# Substitutions in a minibinder against a Cytophagales CHRD domain-containing protein

The starting design was a helical minibinder of 69 residues, modelled against a CHRD domain-containing protein from Cytophagales.

Starting design: MTEEQKKFWEIMKHGDYSKQIEAMQEYIKKRSGKEVSKEQIMIYYEAFLSSGLPQTPENFFEFLEEILQ

Target: MLGFSSCNDDDDGNLPDPADEIVMLDDATLSGSQEVPSNSSEATGTFKGQYNKDTKRLSYTITFEGITPTAMHFHKGAPGMAGPIVIPINPGSNPYSGSNPFNTPLSGSTSALTTEQEADLLAGNWFLNIHSAEFPDGEIRAQITQ

Predicted complex (target, then binder):
């Protein structure tokens, strides 16, 4: 079997190759009412993302307003449930240091997901939340669905 | 794992972020006598999470021992 050059080459790093299988995730709005426990924060945010099943990478763009983030994570958990951190979202190009400011909009991608992480993501069992000093366990949250 | 470590690991598997930070702080203080601030614990923990290492008890407890050195 000869190896052929894949048409997966592209100029923009994490952009999908036309041959790749892409799952478009729902646009989501982060709110305090979706947190566990729910809160009345007026902060808001947005999530846009797509999952490349060939590279195993989730690419995203996140916005937020009315919040000073101290951490952002993808977590494993069903709607209405707390759950463990799966993958941190770093503030810009550096690893999170606890006091580095997060940019908005914030674009990035994950490393390749494990099989278990992929299954959880595609089953709708991930959520995104943003932590703050006032809400150390999370101020605003949205489920990641397709 | 010791019984103490098992209880700690349960917090890490299920716990709220603030409880995880508190549990790490308490564990470090009990094991070494060192007072490490929650802010510094957060810095170390987020670096561990960003490392890409599987979040297993083995990797987690090794990470904590590195903080003590």

All structures and effects on binding described here were computed, and none was measured.

The binder sat on the target mainly through helices 2 and 3. On helix 2, Tyr17 lay against the target's Ala71, His73, Ile85 and His131, while its backbone and the neighbouring Ser18 hydrogen-bonded to target Asp137. On helix 3, Glu46 hydrogen-bonded to target His73, Leu49 covered target Ile85 and Pro88, and Ser50 bonded to target Asn90. Binder Met42 and Ile43 met the target loop carrying Tyr96 and Ser97. From the binder's loops, Asp16 lay beside target Asp137 and Gln55 reached the backbone of target Ile85.

Each trial was compared with the baseline, the best design up to that point.

## Trial 1: Y17S+Q55I

Once Y17S+Q55I was made, the predicted interaction with the target was severely undermined. The variant could not be placed reliably. Serine lacks the ring that Tyr17 laid against the target's histidines, and isoleucine cannot form Gln55's side-chain hydrogen bond, so either loss could have been responsible.

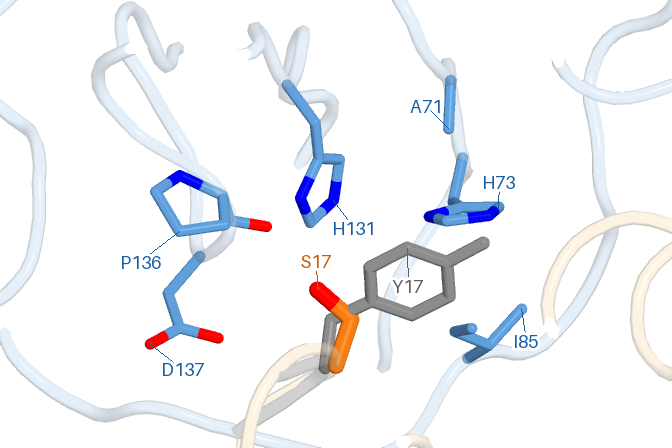
Y17S overlaid on the earlier pose, with the old side chain in gray, the new one in orange and target residues, including His73, Ile85 and His131, in blue. The close-ups each come from a single predicted structure, whose polar contacts are dashed; the text counts only contacts that most of the models share.

## Trial 2: Q55S

Following Q55S, the target was predicted to be bound worse than by the baseline. Gln55 had hydrogen-bonded to the backbone of target Ile85. Serine was probably too short to span that gap, though the variant's position was too uncertain to confirm this.

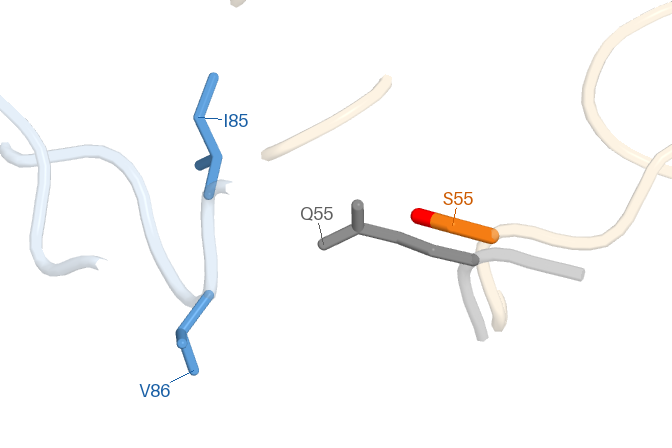
Q55S beside target Ile85 and Val86.

## Trial 3: Y17T+Q20M

Relative to the baseline, Y17T+Q20M made the modelled interaction far weaker. No dependable binding geometry emerged. On helix 2, Gln20 had only grazed target Ile85, so trading Tyr17's broad ring for a small threonine seemed the likelier cause, although the two effects were not separated.

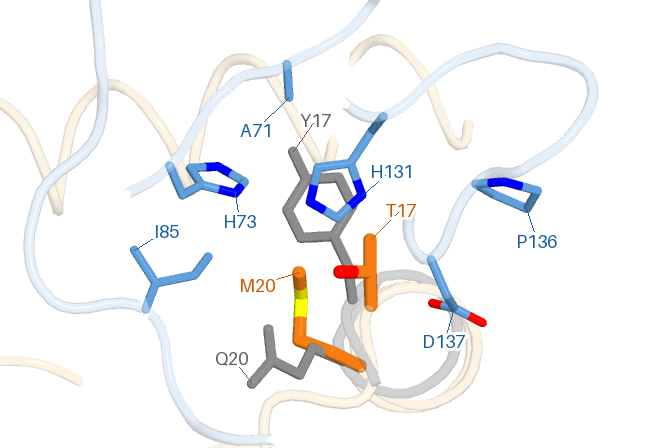
Y17T+Q20M overlaid on the earlier pose, near target Ala71, His73, Ile85 and His131.

## Trial 4: I43Q+Q55K

With I43Q+Q55K in place, the computed interaction was greatly weakened, and the binder's placement became uncertain. Glutamine put a polar group where Ile43 had rested on target Ser97, and lysine replaced Gln55's hydrogen-bonding amide with a flexible, charged tip. Both may have contributed.

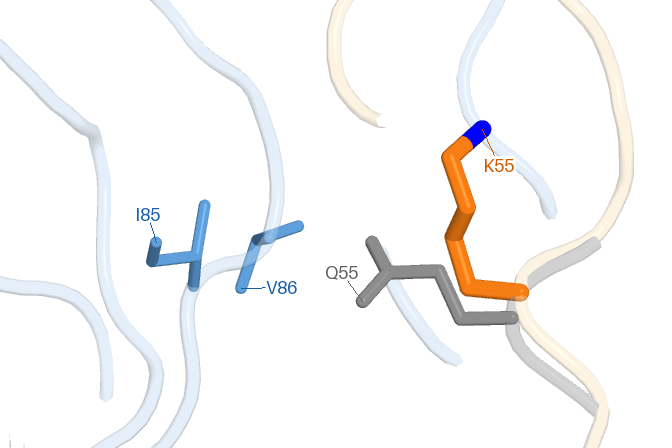
Q55K superimposed on the earlier pose, beside target Ile85 and Val86.

## Trial 5: Y17H

After Y17H, the target was expected to be bound far worse than by the baseline. This substitution alone left the binder without a well-defined position. Histidine is aromatic but smaller and more polar than tyrosine, which suggested that the patch formed by target Ala71, His73, Ile85 and His131 needed more than just any ring.

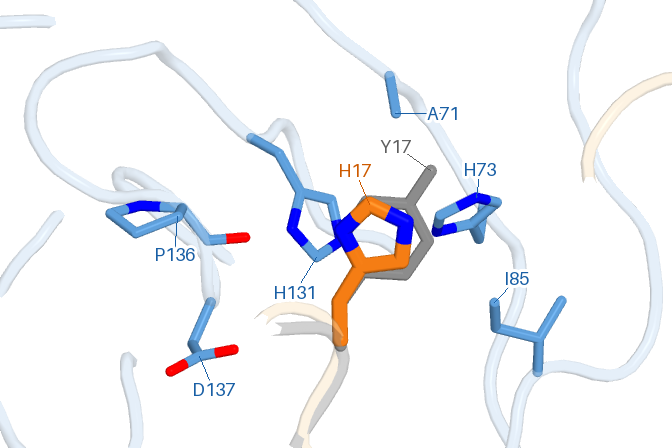
Y17H laid onto the earlier pose, among target Ala71, His73, Ile85 and His131.

## Trial 6: Y17L+E46D

Compared with the baseline, Y17L+E46D made the predicted interaction much weaker, with no trustworthy model of the complex. Both original residues had touched target His73. Leucine kept hydrophobicity without the flat ring, and aspartate kept the charge with less reach, so shape or length probably mattered at one or both sites.

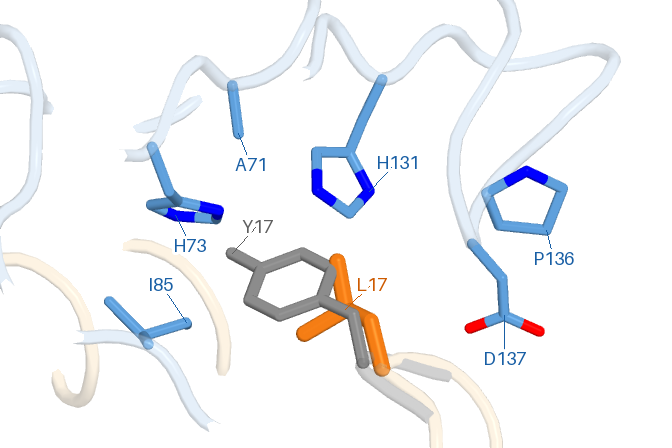
Y17L overlaid on the earlier pose, facing target His73, Ile85 and His131.

## Trial 7: E46R+L49E

Once E46R+L49E was introduced, the modelled interaction was badly undermined. The new contacts could not be established. Arginine reversed the charge of the residue bonded to target His73, while glutamate brought a charge to the nonpolar surface of target Ile85 and Pro88. Either change could plausibly have unseated helix 3.

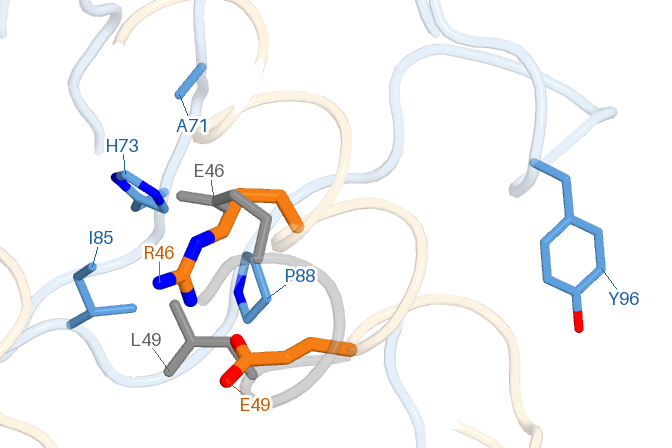
E46R+L49E with target His73, Ile85, Pro88 and Tyr96.

## Trial 8: I43L+S50N

Following I43L+S50N, predicted binding was worse than for the baseline. Leu43 lay against target Gly98, whereas isoleucine had met Ser97. Asn50 kept the hydrogen bond to target Asn90 and added contact with target Pro88. These contacts did not readily explain the decline.

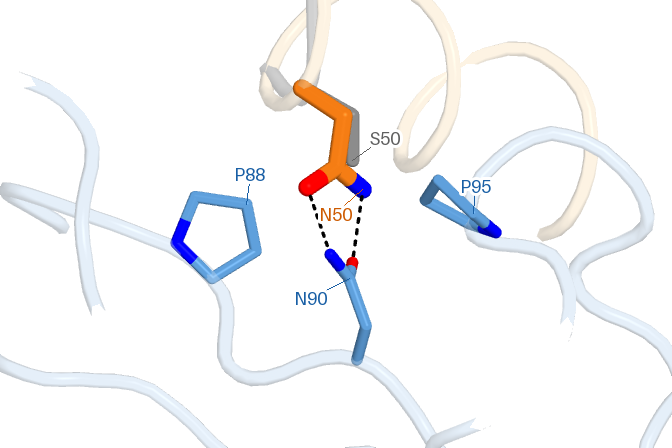
S50N near target Pro88, Asn90 and Pro95.

## Trial 9: S18K+Q55M

Relative to the baseline, S18K+Q55M made the computed interaction far weaker, and no clear docking arrangement remained. Lysine removed the short Ser18 hydroxyl that had bonded to target Asp137, and methionine removed Gln55's amide. Any attraction between the lysine and that aspartate was apparently too little to compensate.

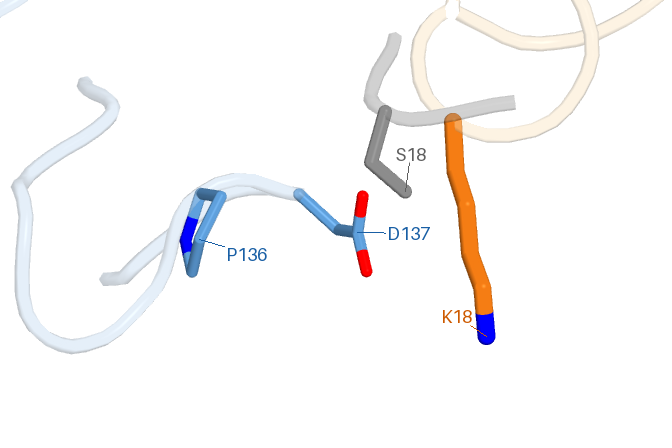
S18K beside target Pro136 and Asp137.

## Trial 10: E39V+E46N

Once E39V+E46N was made, the predicted interaction was sharply weakened and the complex became poorly defined. Glu39, on helix 3, had made no consistent contact with the target. Suspicion therefore fell on binder position 46, where the shorter, neutral asparagine may have failed to hold target His73.

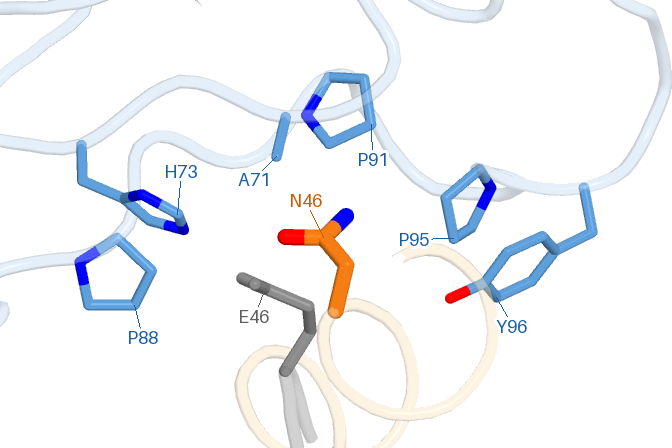
E46N with target His73, Pro88 and Tyr96.

## Trial 11: S18T+Q55E

Following S18T+Q55E, the target was expected to be bound much worse than by the baseline. The variant found no convincing position. Threonine's extra methyl group might have crowded target Asp137, and glutamate, unlike glutamine, cannot donate a hydrogen bond to a backbone carbonyl such as that of target Ile85.

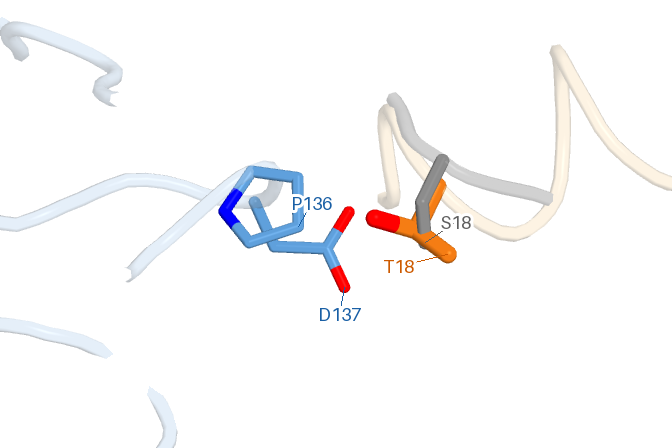
S18T next to target Pro136 and Asp137.

## Trial 12: D16E

Relative to the baseline, D16E made the predicted interaction stronger. Like the aspartate before it, Glu16 lay against target Asp137, with the like charges still close. The longer side chain may have let the carboxylates arrange themselves more comfortably, but the contacts showed no clear reason. D16E was carried into the new baseline.

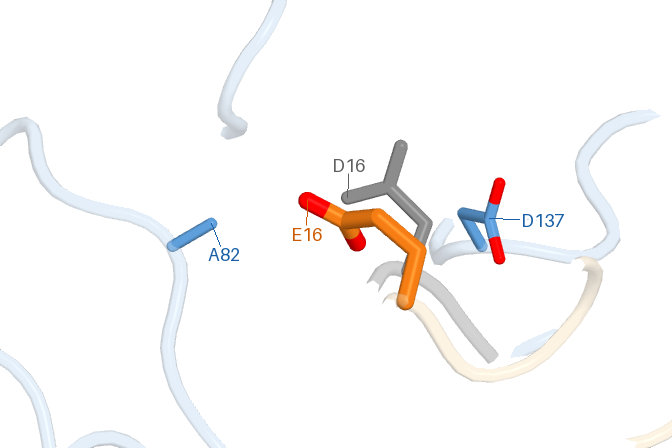
D16E with target Ala82 and Asp137.

## Trial 13: I43V+S50A

Once I43V+S50A was made, the modelled interaction was strengthened. In the D16E baseline, Ile43 had touched target Tyr96 and Gly98, and the smaller valine kept the Tyr96 contact. Ala50 gave up serine's hydrogen bond to target Asn90 and only brushed that residue and Pro88.

The bond thus appeared dispensable. Alanine's preference for helices or a better fit of valine could have helped, but neither was tested alone. Both substitutions joined the baseline.

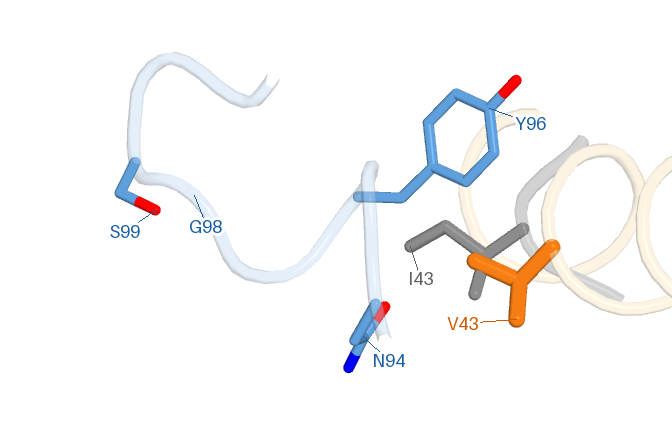
I43V near target Asn94, Tyr96, Gly98 and Ser99.

## Trial 14: Y45W+E46I

Following Y45W+E46I, computed binding was far worse than for the baseline, and the binder's orientation was unresolved. Tyr45, on helix 3, had made only glancing contact with target Ile85. Isoleucine's inability to replace the bond from Glu46 to target His73 was a likely cause, though tryptophan's bulk could also have interfered.

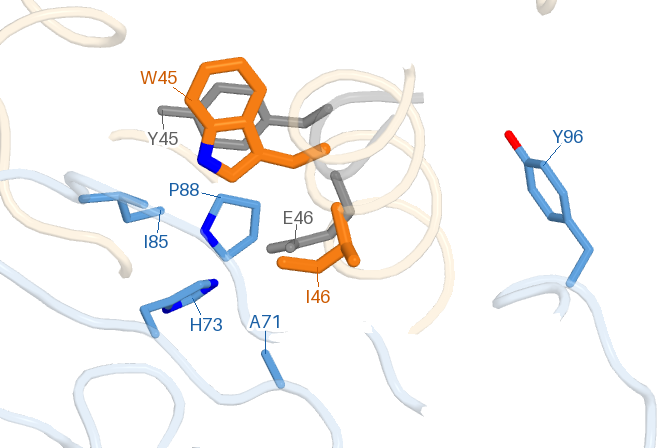
Y45W+E46I with target His73, Ile85, Pro88 and Tyr96.

## Trial 15: S18H+E46W

Against the baseline, S18H+E46W made the predicted interaction much weaker. No reliable complex was obtained. Rings replaced both the serine bonded to target Asp137 and the glutamate bonded to target His73, probably adding bulk where closely fitted polar groups had been.

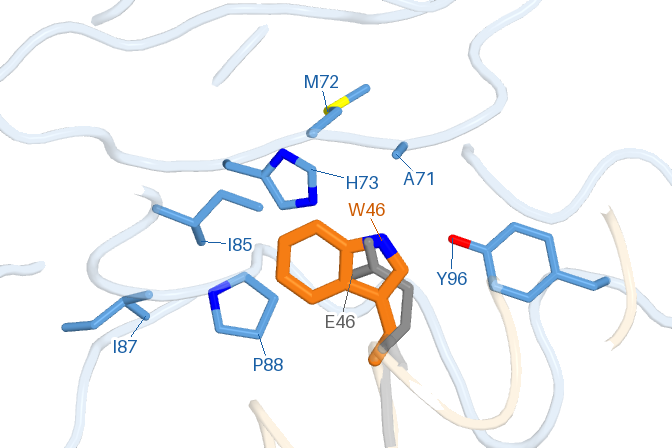
E46W superimposed on the earlier pose, among target Ala71, His73, Pro88 and Tyr96.

## Trial 16: S18H+Y45V

With S18H+Y45V made, the computed interaction was severely undermined. Placement was uncertain even though the binder retained Glu46. Histidine may not have fitted where Ser18 had nestled against target Pro136 and Asp137, and valine at binder position 45 may have supported helix 3 less well than tyrosine.

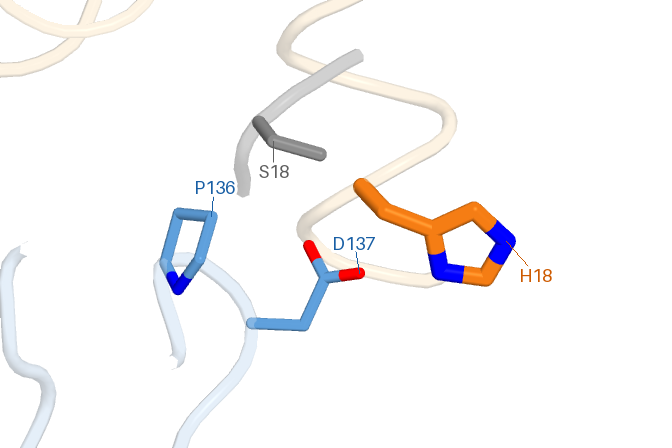
S18H beside target Pro136 and Asp137.

## Trial 17: E39L+A47N

Following E39L+A47N, the target was predicted to be bound better than by the baseline. Neither helix 3 position had previously kept a steady contact with it. Now Leu39 rested on target Gly98, Asn47 hydrogen-bonded to the backbone of target Tyr96, and binder Val43 gained contact with target Ser97.

Glycine leaves room for a nonpolar side chain to approach, and an amide suits exposed backbone, so the pair plausibly extended the hold on this loop. Their separate shares were unknown, and both were carried forward.

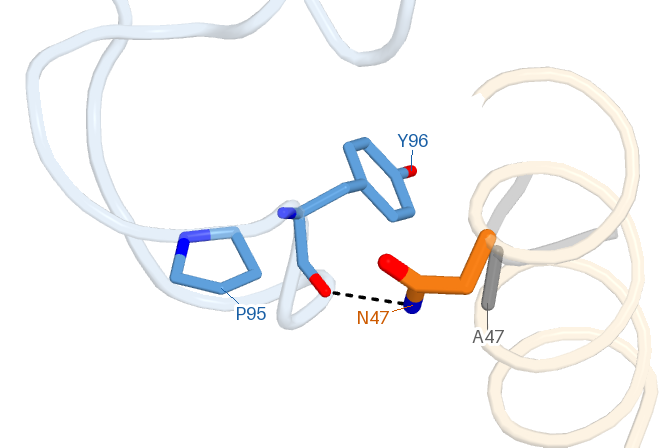
A47N with target Pro95 and Tyr96.

## Trial 18: L49G

Relative to the baseline, L49G made the modelled interaction far weaker, leaving no credible bound arrangement. Glycine removed the side chain that had covered target Ile85 and Pro88. The loss probably reflected that missing hydrophobic contact, perhaps together with glycine's tendency to loosen a helix.

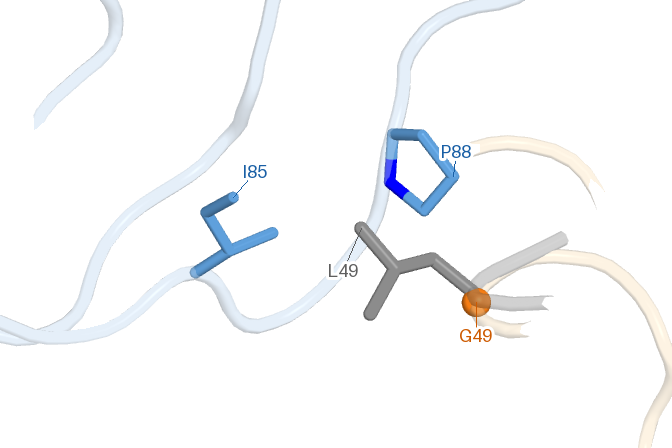
L49G laid onto the earlier pose, opposite target Ile85 and Pro88.

## Trial 19: Y17I+Y45R

Once Y17I+Y45R was made, the predicted interaction was greatly weakened. The variant's contacts could not be read with confidence. Branched isoleucine was presumably a poor replacement for Tyr17's flat ring against target His73 and His131, and arginine may have brought an unwelcome charge near target Ile85.

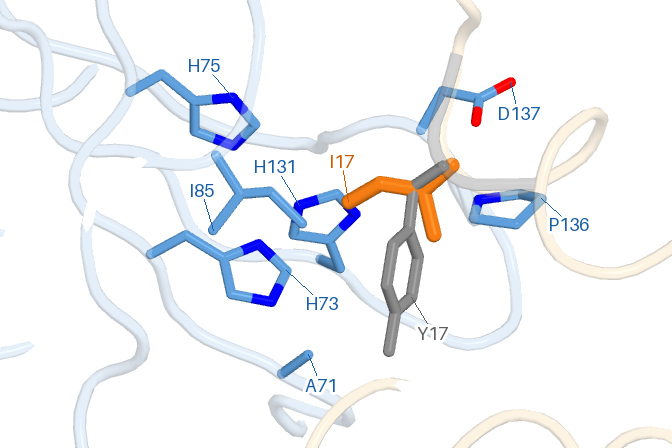
Y17I overlaid on the earlier pose, near target Ala71, His73, Ile85 and His131.

## The final design: D16E+E39L+I43V+A47N+S50A

The best design overall came from trial 17. Its interface was modelled with confidence, and it was predicted to bind far better than the starting design.

Final design: MTEEQKKFWEIMKHGEYSKQIEAMQEYIKKRSGKEVSKLQIMVYYENFLASGLPQTPENFFEFLEEILQ

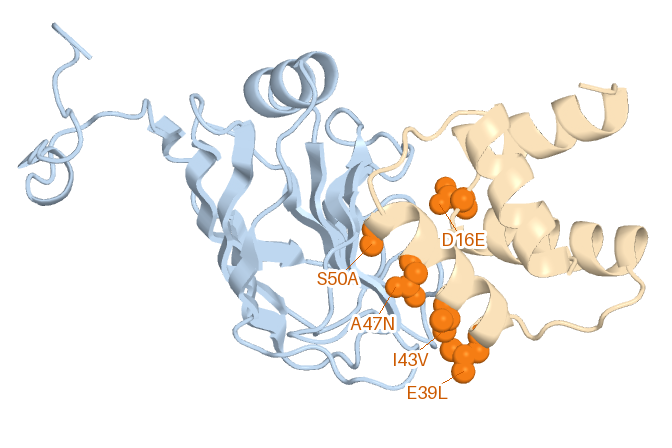
The whole final complex, with the target in pale blue, the binder in pale orange and the side chains that differ from the start as orange spheres.

## What the target wants from a binder

The predictions favored keeping the binder's central contacts: Tyr17's large ring on target Ala71, His73, Ile85 and His131, and Leu49's hydrophobic side chain on target Ile85 and Pro88. Single substitutions supported both. They also favored Ser18's small hydroxyl at target Asp137 and Glu46's long carboxylate at target His73, although these residues were only ever changed alongside another. Binder Gln55 was preferred to serine, even though its backbone bond was not among the final contacts.

Predicted gains came around that centre. Glutamate was preferred to aspartate at binder position 16. Along the target loop from Tyr96 to Gly98, the favored binder offered nonpolar Leu39 and Val43 beside the untested Met42, with Asn47's amide bonding to the backbone. Leu39 arrived together with Asn47, and Val43 with a small Ala50, so the evidence supported them as pairs.

The changes to avoid, by these predictions, were smaller or nonaromatic residues at binder position 17, removal of the side chain at 49 and shortening to serine at 55. Paired substitutions also argued against added bulk at 18, a charge at 49 and every replacement tried for Glu46.